The target is a DUF4291 domain-containing protein from Bacteroidota.

Target sequence: MSLHLYKQSLTLLPQNGQHILAHQTGNDMVVYQAYKPGIAKFAVDNQFLGGPDFSFTRMSWIKPNFLWMMYRCGWAEKENQERVLAIWIAQKDFEEILRQAVFSSFNPQYYRDHDHWKNELSLKEVRLQWDPDHDPYGNKVERRAIQLGLKGEMLRFFSSKIKSIEDITDFVNQQKNLLDHHGLDELEVPVETIFKTSDPILNKQIGITTV

Starting nanobody, numbered sequentially along the chain: QVQLVESGGGLVQAGDSLRLSCAASGRTLSDFDTAWFRQAPGKEREFVAAISKKGRDTYYADSVRGRFTISKDNAKNTVNLRMNSLKSEDTAIYYCAASADYYFDGAYFPEEYDYWGQGTQVTVSS

A model of the two together, with the target as the first chain:
Amino acid sequence: MSLHLYKQSLTLLPQNGQHILAHQTGNDMVVYQAYKPGIAKFAVDNQFLGGPDFSFTRMSWIKPNFLWMMYRCGWAEKENQERVLAIWIAQKDFEEILRQAVFSSFNPQYYRDHDHWKNELSLKEVRLQWDPDHDPYGNKVERRAIQLGLKGEMLRFFSSKIKSIEDITDFVNQQKNLLDHHGLDELEVPVETIFKTSDPILNKQIGITTV
Amino acid sequence: QVQLVESGGGLVQAGDSLRLSCAASGRTLSDFDTAWFRQAPGKEREFVAAISKKGRDTYYADSVRGRFTISKDNAKNTVNLRMNSLKSEDTAIYYCAASADYYFDGAYFPEEYDYWGQGTQVTVSS
């Protein structure tokens, strides 16, 4: 996984808007999850999600943005989020997940009324949310970041399409230690670039900012 | 297998404080992630605050951050919500919810919680 200095990323990434930022190589991309050790160990050992502590009927969230995953899991310090997984999937499979998404909140630009939106929620197993992105210290920035909640058959689809799973917690801990003791100057993060689907209609439907 | 009962609601003036309590029976709340949700008339149930099983981590909706504090009292088997600087838009029925699940990342969504109380009314007059 390619890394660069956080300070280098500041001149490369969009300053505002709703953009899917992801570490991408060829036709593949990384999404992140944080779990308790037992779930993470099963996932790494088997290269799919499962095991006695895992449930496909519970919503599991994926994030393509590394720093947003760090904000959410507290740099792997939060309860039940002590292990961070980098999960590789094909861009086309990520696009399929996006096609099945319903916004987690009602928005009249995308749904006729609350009943239409609630019906979509009852039929679909992917939730989509745009939240503020965050700097390494957890301060909000103007740019918005995506997260996707998966359950049921869409979570099984995701698990079946995983190309590889890497536990990156040692890297996360090393970078957190650098941040705590040396500030931003030595902090390294994965290289992230803008992802767009192959379908301009879909990009609009999920709220991607047009450039 | 856990039963939740909210208390502490009432009618207050804008700027006042209230403390809500959620008492659990049947099982210890240390086995559950716990949250407060609220529902105003004509609106969807919305997330307010959550606290992890061991009480180490807390989560807040942006609309209440800095004004509300969630805490656990292991001795009383309760989860509390201290609400300061109340506003008219805080008027709602407040619900306590619990989940034994380890997928806390989805704490903001009602579908992630298995157990619910009956709710307590909070009314803030201007």

All structures and binding outcomes here are predictions from modelled complexes, not measurements.

## Trial 1: Y59V and F109D

For this binder, Y59V and F109D are predicted to hinder binding severely. In the starting design, Tyr59 in CDR2 rests against the target's Lys78, and Phe109 in CDR3 against its Trp61, Ser104 and Gln129. The variant has no reliable pose. Both mutations remove an aromatic ring, so lost packing is a plausible cause.

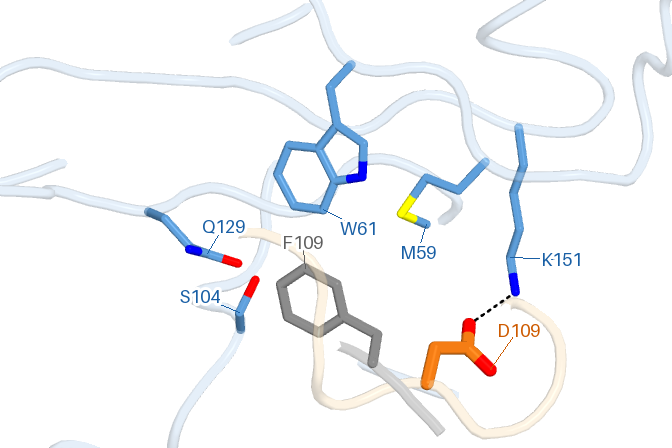
F109D near the target's Trp61, Ser104 and Gln129, with the old side chain gray, the new one orange and target residues blue. These views use one predicted model apiece and draw its polar contacts as dashes; some don't hold up in repeat predictions, and the text doesn't count them.

## Trial 2: K53E and A100K

K53E with A100K appears beneficial to predicted binding, and both carry forward. In CDR2, Lys53 only grazes the target's Glu79 and Asn80, whereas Glu53 hydrogen-bonds to Asn80. In CDR3, Ala100 has no lasting contact, and Lys100 just brushes the target's Arg58. The new hydrogen bond may help, but both mutations bring like charges together, at Glu79 and Arg58, so the contacts explain the gain only partly.

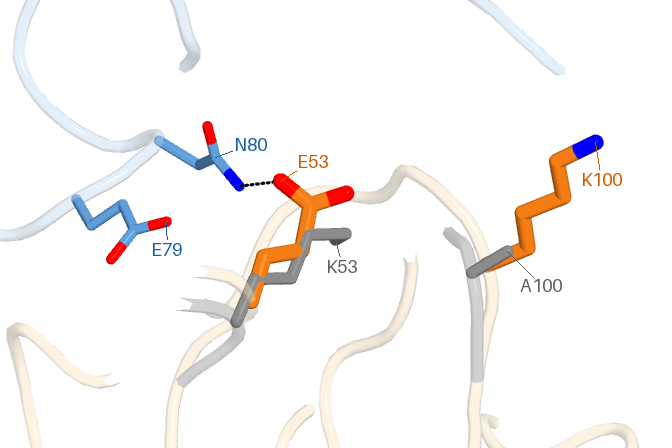
K53E and A100K, shown with the target's Glu79 and Asn80.

## Trial 3: D105Y and F109M

For the binder carrying D105Y and F109M, predicted association is strongly disfavored relative to the best design so far, and no dependable pose emerges. Asp105 in CDR3 forms salt bridges with the target's Lys63 and Arg72, which a neutral, bulky tyrosine cannot do. Methionine, meanwhile, lacks the flat ring that binder Phe109 lays against the target's Trp61 and Ser104. Either change could be responsible.

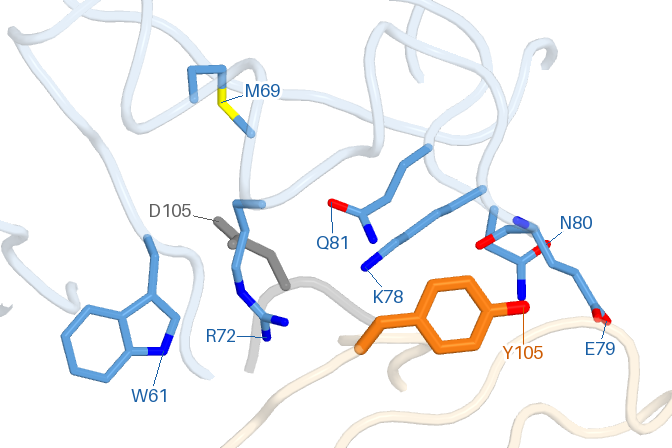
D105Y near the target's Trp61 and Arg72, with the variant laid onto the earlier pose.

## Trial 4: Y59F and G106A

Predicted binding with Y59F and G106A worsens sharply, leaving the pose uncertain. Phenylalanine lacks the hydroxyl with which binder Tyr59 presumably makes its hydrogen bond to the target's Gln81. Gly106 in CDR3 only skims the target's Trp61 and Arg72, but glycine permits backbone angles that other residues resist, so even an added methyl group might disturb the loop.

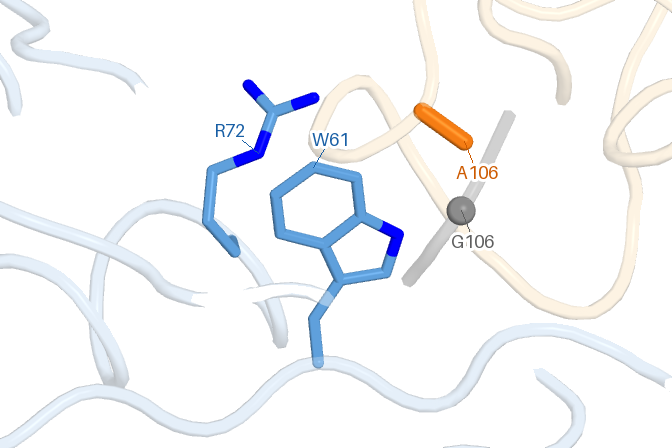
G106A beside the target's Trp61 and Arg72.

## Trial 5: G55Y and Y59F

For this binder, G55Y and Y59F are expected to hinder binding greatly. Gly55 in CDR2 lies at the fringe of the target's Glu79, and a tyrosine there may crowd the loop. The modelled pose is again unreliable. Y59F is shared with the previous trial, which casts suspicion on the missing hydroxyl, though a glycine is also replaced each time.

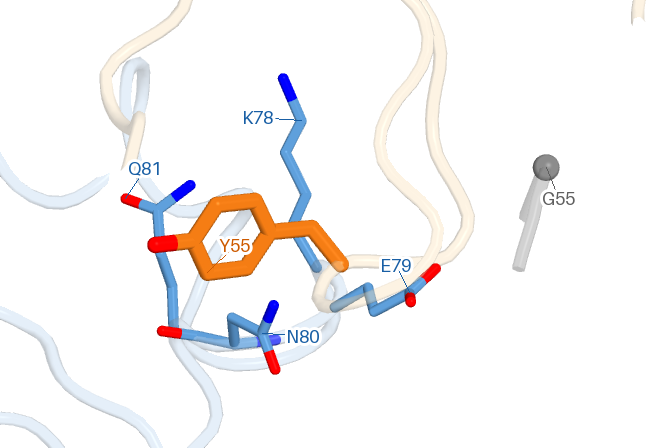
G55Y near the target's Lys78, Glu79 and Asn80, with the variant laid onto the earlier pose.

## Trial 6: A107V and E111D

A107V with E111D appears highly detrimental to predicted binding. Glu111 in CDR3 forms a salt bridge with the target's Arg127, while Asp111 only grazes Arg127 and Lys151. Aspartate has the same charge but is a carbon shorter, so reach probably matters. Binder Val107 loses alanine's faint contact with the target's Arg72, and binder Tyr59 comes off Lys78, although Asp105 gains packing on the target's Trp61.

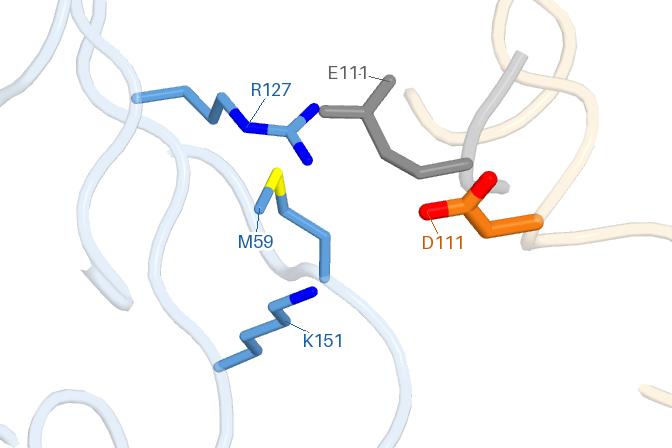
E111D with the target's Met59, Arg127 and Lys151.

## Trial 7: G106R and Y113G

With G106R and Y113G, computed association is heavily disfavored relative to the best design so far, and the binder cannot be placed with confidence. Arginine puts bulk and positive charge where Gly106 sits close to the target's Trp61 and Arg72. Tyr113 in CDR3 hardly contacts the target's Arg58, but replacing it with glycine could loosen the loop itself.

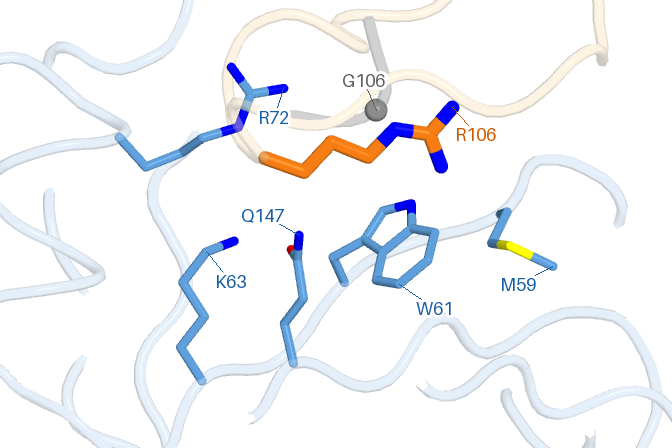
G106R near the target's Trp61, Lys63 and Arg72, with the variant laid onto the earlier pose.

## Trial 8: K54Y and G106K

Modelled binding with K54Y and G106K worsens greatly, with no trustworthy pose. Lys54 in CDR2 packs against the target's Glu79 and hydrogen-bonds to it through the backbone. Tyrosine could keep that bond but gives up the complementary charge. At binder position 106, lysine may be repelled by the target's Arg72, although the alanine variant hints that simply losing glycine matters.

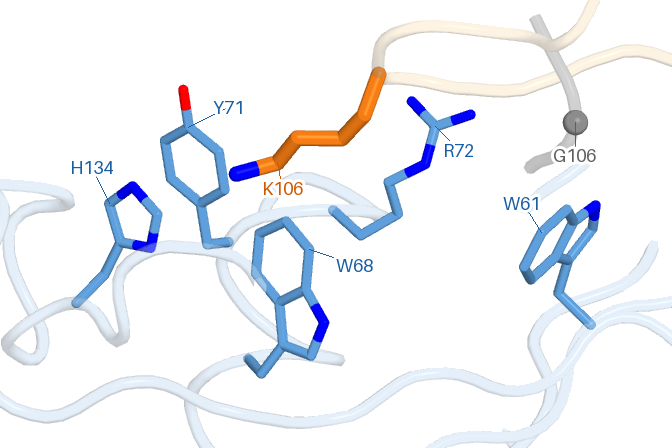
G106K near the target's Trp61, Tyr71 and Arg72, with the variant laid onto the earlier pose.

## Trial 9: S99A and F104L

For this binder, S99A and F104L are predicted to help binding, and both join K53E and A100K in the best design so far. Ala99 gives up serine's hydrogen bond to the target's Arg58. Leu104 lightly touches the target's Arg72, Glu79 and Gln81, where phenylalanine grazed only Gln81.

The more telling changes lie elsewhere in CDR3. Tyr103 gains packing on the target's Ser60, and the Gly106 backbone hydrogen-bonds to Arg72. Binder Asp105 loses its salt bridges to the target's Lys63 and Arg72 but hydrogen-bonds to both through its backbone. The smaller side chains may let the loop settle more snugly, though neither mutation can be credited alone.

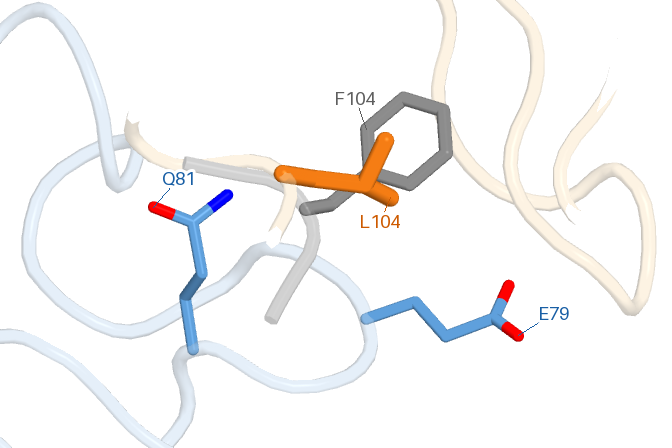
F104L beside the target's Glu79 and Gln81.

## Trial 10: S52H and D105L

S52H with D105L appears very detrimental to computed binding, and the pose becomes uncertain. Ser52 in CDR2 nestles against the target's Glu79 and hydrogen-bonds to it, in a space that may be too tight for histidine. Leucine could in principle keep the backbone bonds of binder Asp105, but it puts a greasy side chain beside the target's charged Lys63 and Arg72.

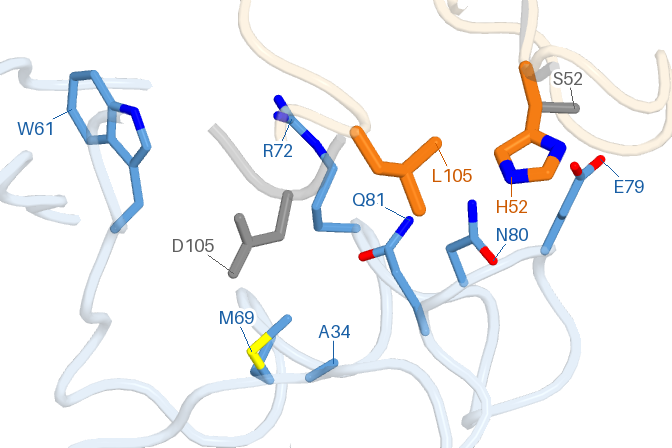
D105L and S52H with the target's Trp61, Arg72 and Glu79, the variant laid onto the earlier pose.

## Trial 11: S52Y and F109Y

For the binder carrying S52Y and F109Y, expected association falls far below that of the best design so far. No convincing pose is found. Tyrosine at binder position 52 is another large ring beside the target's Glu79, consistent with crowding. Binder Phe109 now packs against the target's Ser104 and Arg127, and this pairing cannot tell us whether an added hydroxyl would fit there.

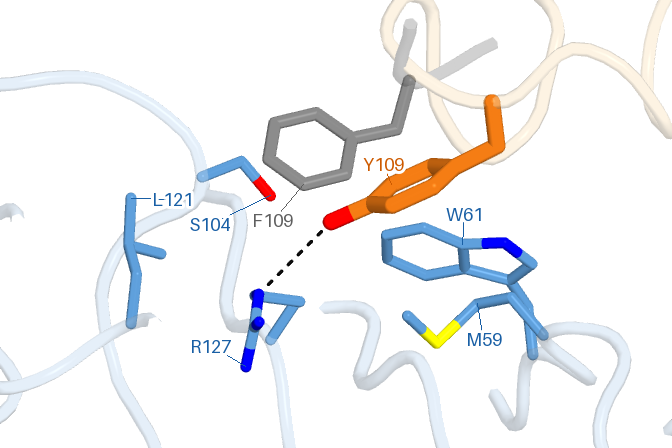
F109Y among the target's Trp61, Ser104 and Arg127.

## Trial 12: D105G and Y113R

Predicted binding with D105G and Y113R worsens greatly, and the binder adopts a different pose. Binder Gly105 merely brushes the target's Trp61, Arg72 and Gln147, without aspartate's backbone bonds to Lys63 and Arg72. Neither tyrosine nor arginine at binder position 113 holds a steady contact, so both mutations may act through the shape of CDR3.

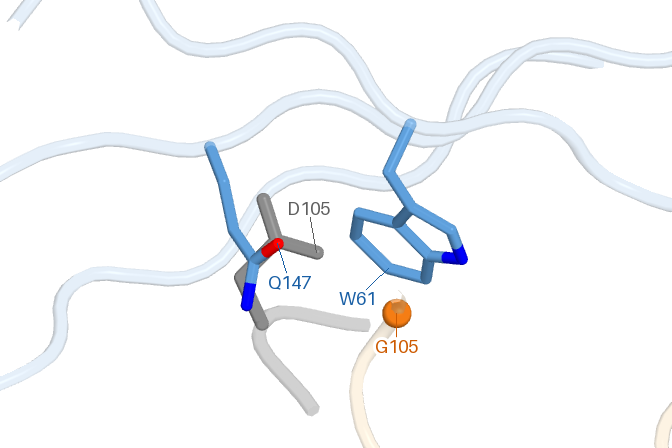
D105G with the target's Trp61 and Gln147, the old binder laid onto the new pose.

## Trial 13: G106I and D114E

For this binder, G106I and D114E are predicted to hinder binding badly. Ile106 loses glycine's backbone bond to the target's Arg72, and its neighbors Asp105, Ala107 and Phe109 lose their holds on the target's Lys63, Trp61 and Arg127, respectively. Further along CDR3, Asp114 forms a salt bridge with the target's Arg58, but the longer Glu114 finds no stable partner. Again, keeping the charge does not keep the contact.

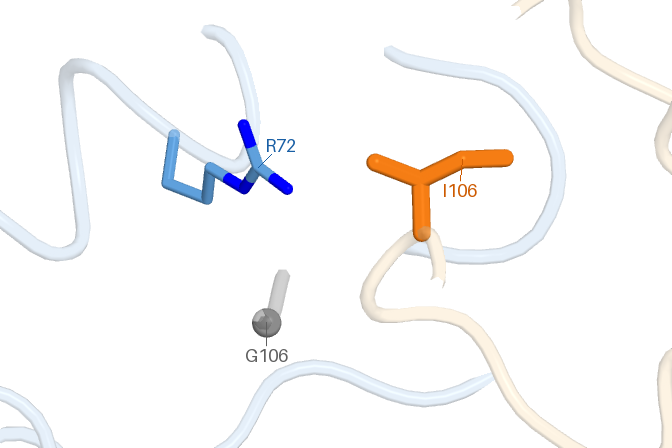
G106I beside the target's Arg72, with the old binder laid onto the new pose.

## Trial 14: Y103M and G106R

Y103M with G106R appears strongly detrimental to modelled binding. Binder Tyr103 packs against the target's Tyr35, Phe54, Arg58 and Ser60 and hydrogen-bonds to the backbone of Ser55. Methionine, with neither ring nor hydroxyl, leaves this site and only skims the target's Glu79, Asn80 and Gln81. Binder Arg106 loses the backbone bond to the target's Arg72 and sits near the like-charged Arg58. New contacts from binder Asp105 evidently do not compensate.

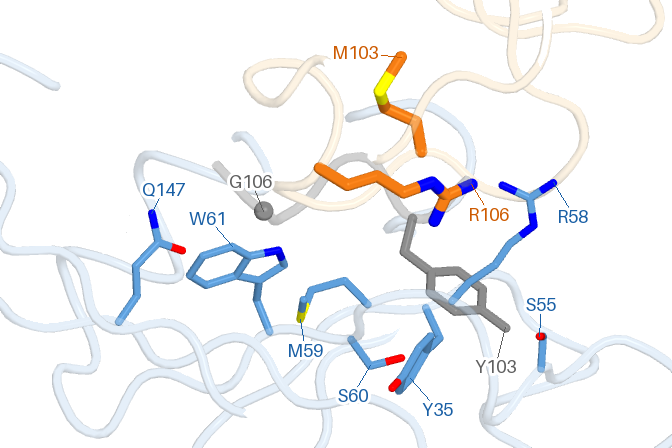
Y103M and G106R with the target's Tyr35, Ser55, Arg58 and Trp61.

## Trial 15: S52G and D57S

With S52G and D57S, predicted association is disfavored relative to the best design so far. In CDR2, Ser57 removes aspartate's like-charge pairing with the target's Glu79, keeps its other contacts and adds packing and a backbone bond to Glu79. However, binder Gly52 loses serine's hydrogen bond and packing there, and binder Arg56 stops packing on Glu79 too. Those losses may outweigh the gains, so D57S could be harmless alone.

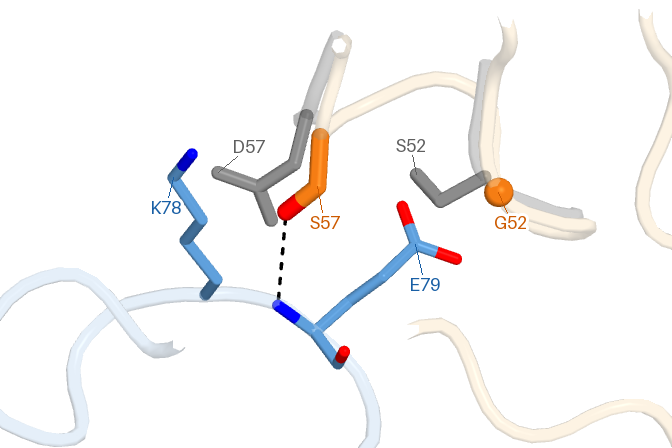
D57S and S52G beside the target's Lys78 and Glu79.

## Trial 16: A99W and Y108W

Computed binding with A99W and Y108W worsens substantially. Locally little changes: binder Trp99 grazes the target's Arg58 as alanine did, and Trp108 lies against Arg72 as tyrosine did. Elsewhere, binder Tyr103 stops packing on Arg58, and framework Glu44 comes off the target's Trp117. The added bulk may shift the binder without earning new contacts of its own.

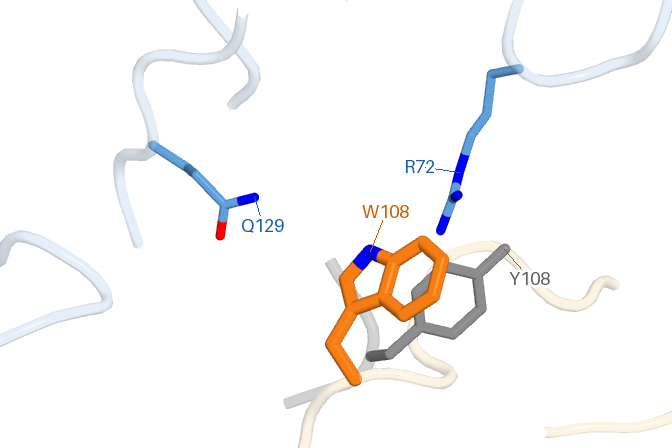
Y108W with the target's Arg72 and Gln129.

## Trial 17: D57K and F109E

For this binder, D57K and F109E are expected to hinder binding severely, and the pose is unresolved. Lysine at binder position 57 could complement the target's Glu79, but it also replaces an aspartate resting on the positive Lys78. Glutamate might pair with the target's Arg127, yet it sacrifices the ring of binder Phe109. Charge matching alone seems a poor guide here.

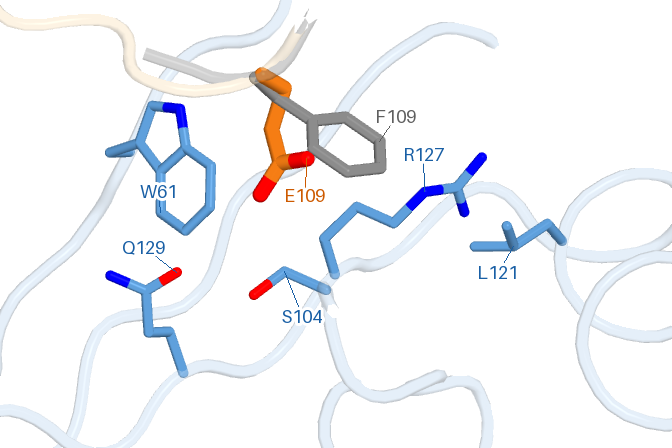
F109E near the target's Trp61, Ser104 and Arg127, with the variant laid onto the earlier pose.

## Trial 18: A107F and E112L

A107F with E112L appears highly detrimental to predicted binding. In CDR3, Ala107 packs against the target's Trp61, while the larger Phe107 lies on Arg72 instead. Binder Leu112 keeps the backbone bond to the target's Arg58 but loses glutamate's packing on Met59 and its hydrogen bond to that residue's backbone. The backbone bonds from binder Asp105 to Lys63 and Gly106 to Arg72 also disappear, suggesting that the loop is displaced.

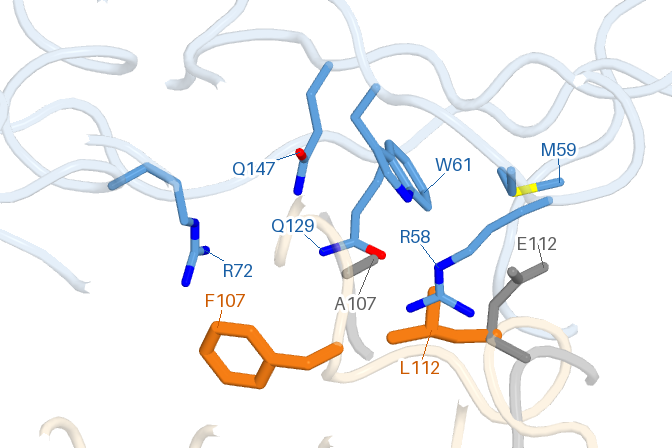
E112L and A107F with the target's Arg58, Met59, Trp61 and Arg72.

## What the predictions favor

The best design overall comes from trial 9 and carries K53E, S99A, A100K and F104L. It is predicted to bind far better than the starting nanobody, with moderate confidence in the modelled interface.

Final sequence: QVQLVESGGGLVQAGDSLRLSCAASGRTLSDFDTAWFRQAPGKEREFVAAISEKGRDTYYADSVRGRFTISKDNAKNTVNLRMNSLKSEDTAIYYCAAAKDYYLDGAYFPEEYDYWGQGTQVTVSS

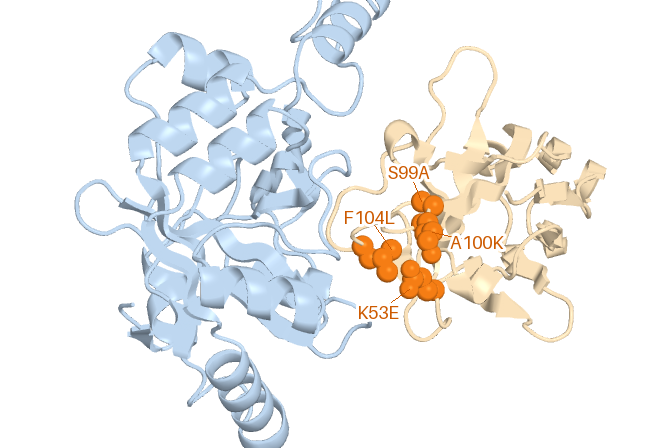
The final complex, with the target pale blue, the binder pale orange and side chains that differ from the start as orange spheres.

Every trial changes a pair of residues, so preferences at single positions remain inferences. In CDR3, the predictions favor aromatic packing: Tyr103 against the target's Tyr35, Phe54, Arg58 and Ser60, Tyr108 against Arg72, and Phe109 against Ser104 and Arg127. Between these rings, the binder's Asp105 and Gly106 offer their backbone to the target's Lys63 and Arg72, and a small Ala107 fits against Trp61.

Acidic side chains of the proper length suit the target's basic residues. Binder Glu111 reaches Arg127 and Lys151, Asp114 pairs with Arg58, and Glu112 holds the neighboring Met59. From the framework, Glu44 and Asp62 form salt bridges with the target's Lys118 and Lys140, though neither is tested by mutation.

CDR2 grips the target's Lys78, Glu79 and Gln81, where the predictions favor a small hydrogen-bonding Ser52 and a Tyr59 that keeps its hydroxyl. They argue against replacing Gly106 or the ring of Phe109, adding bulk at binder positions 52 and 107, and treating aspartate and glutamate as interchangeable. The predicted gains come from positions with light or peripheral contacts, with the main anchoring residues left in place.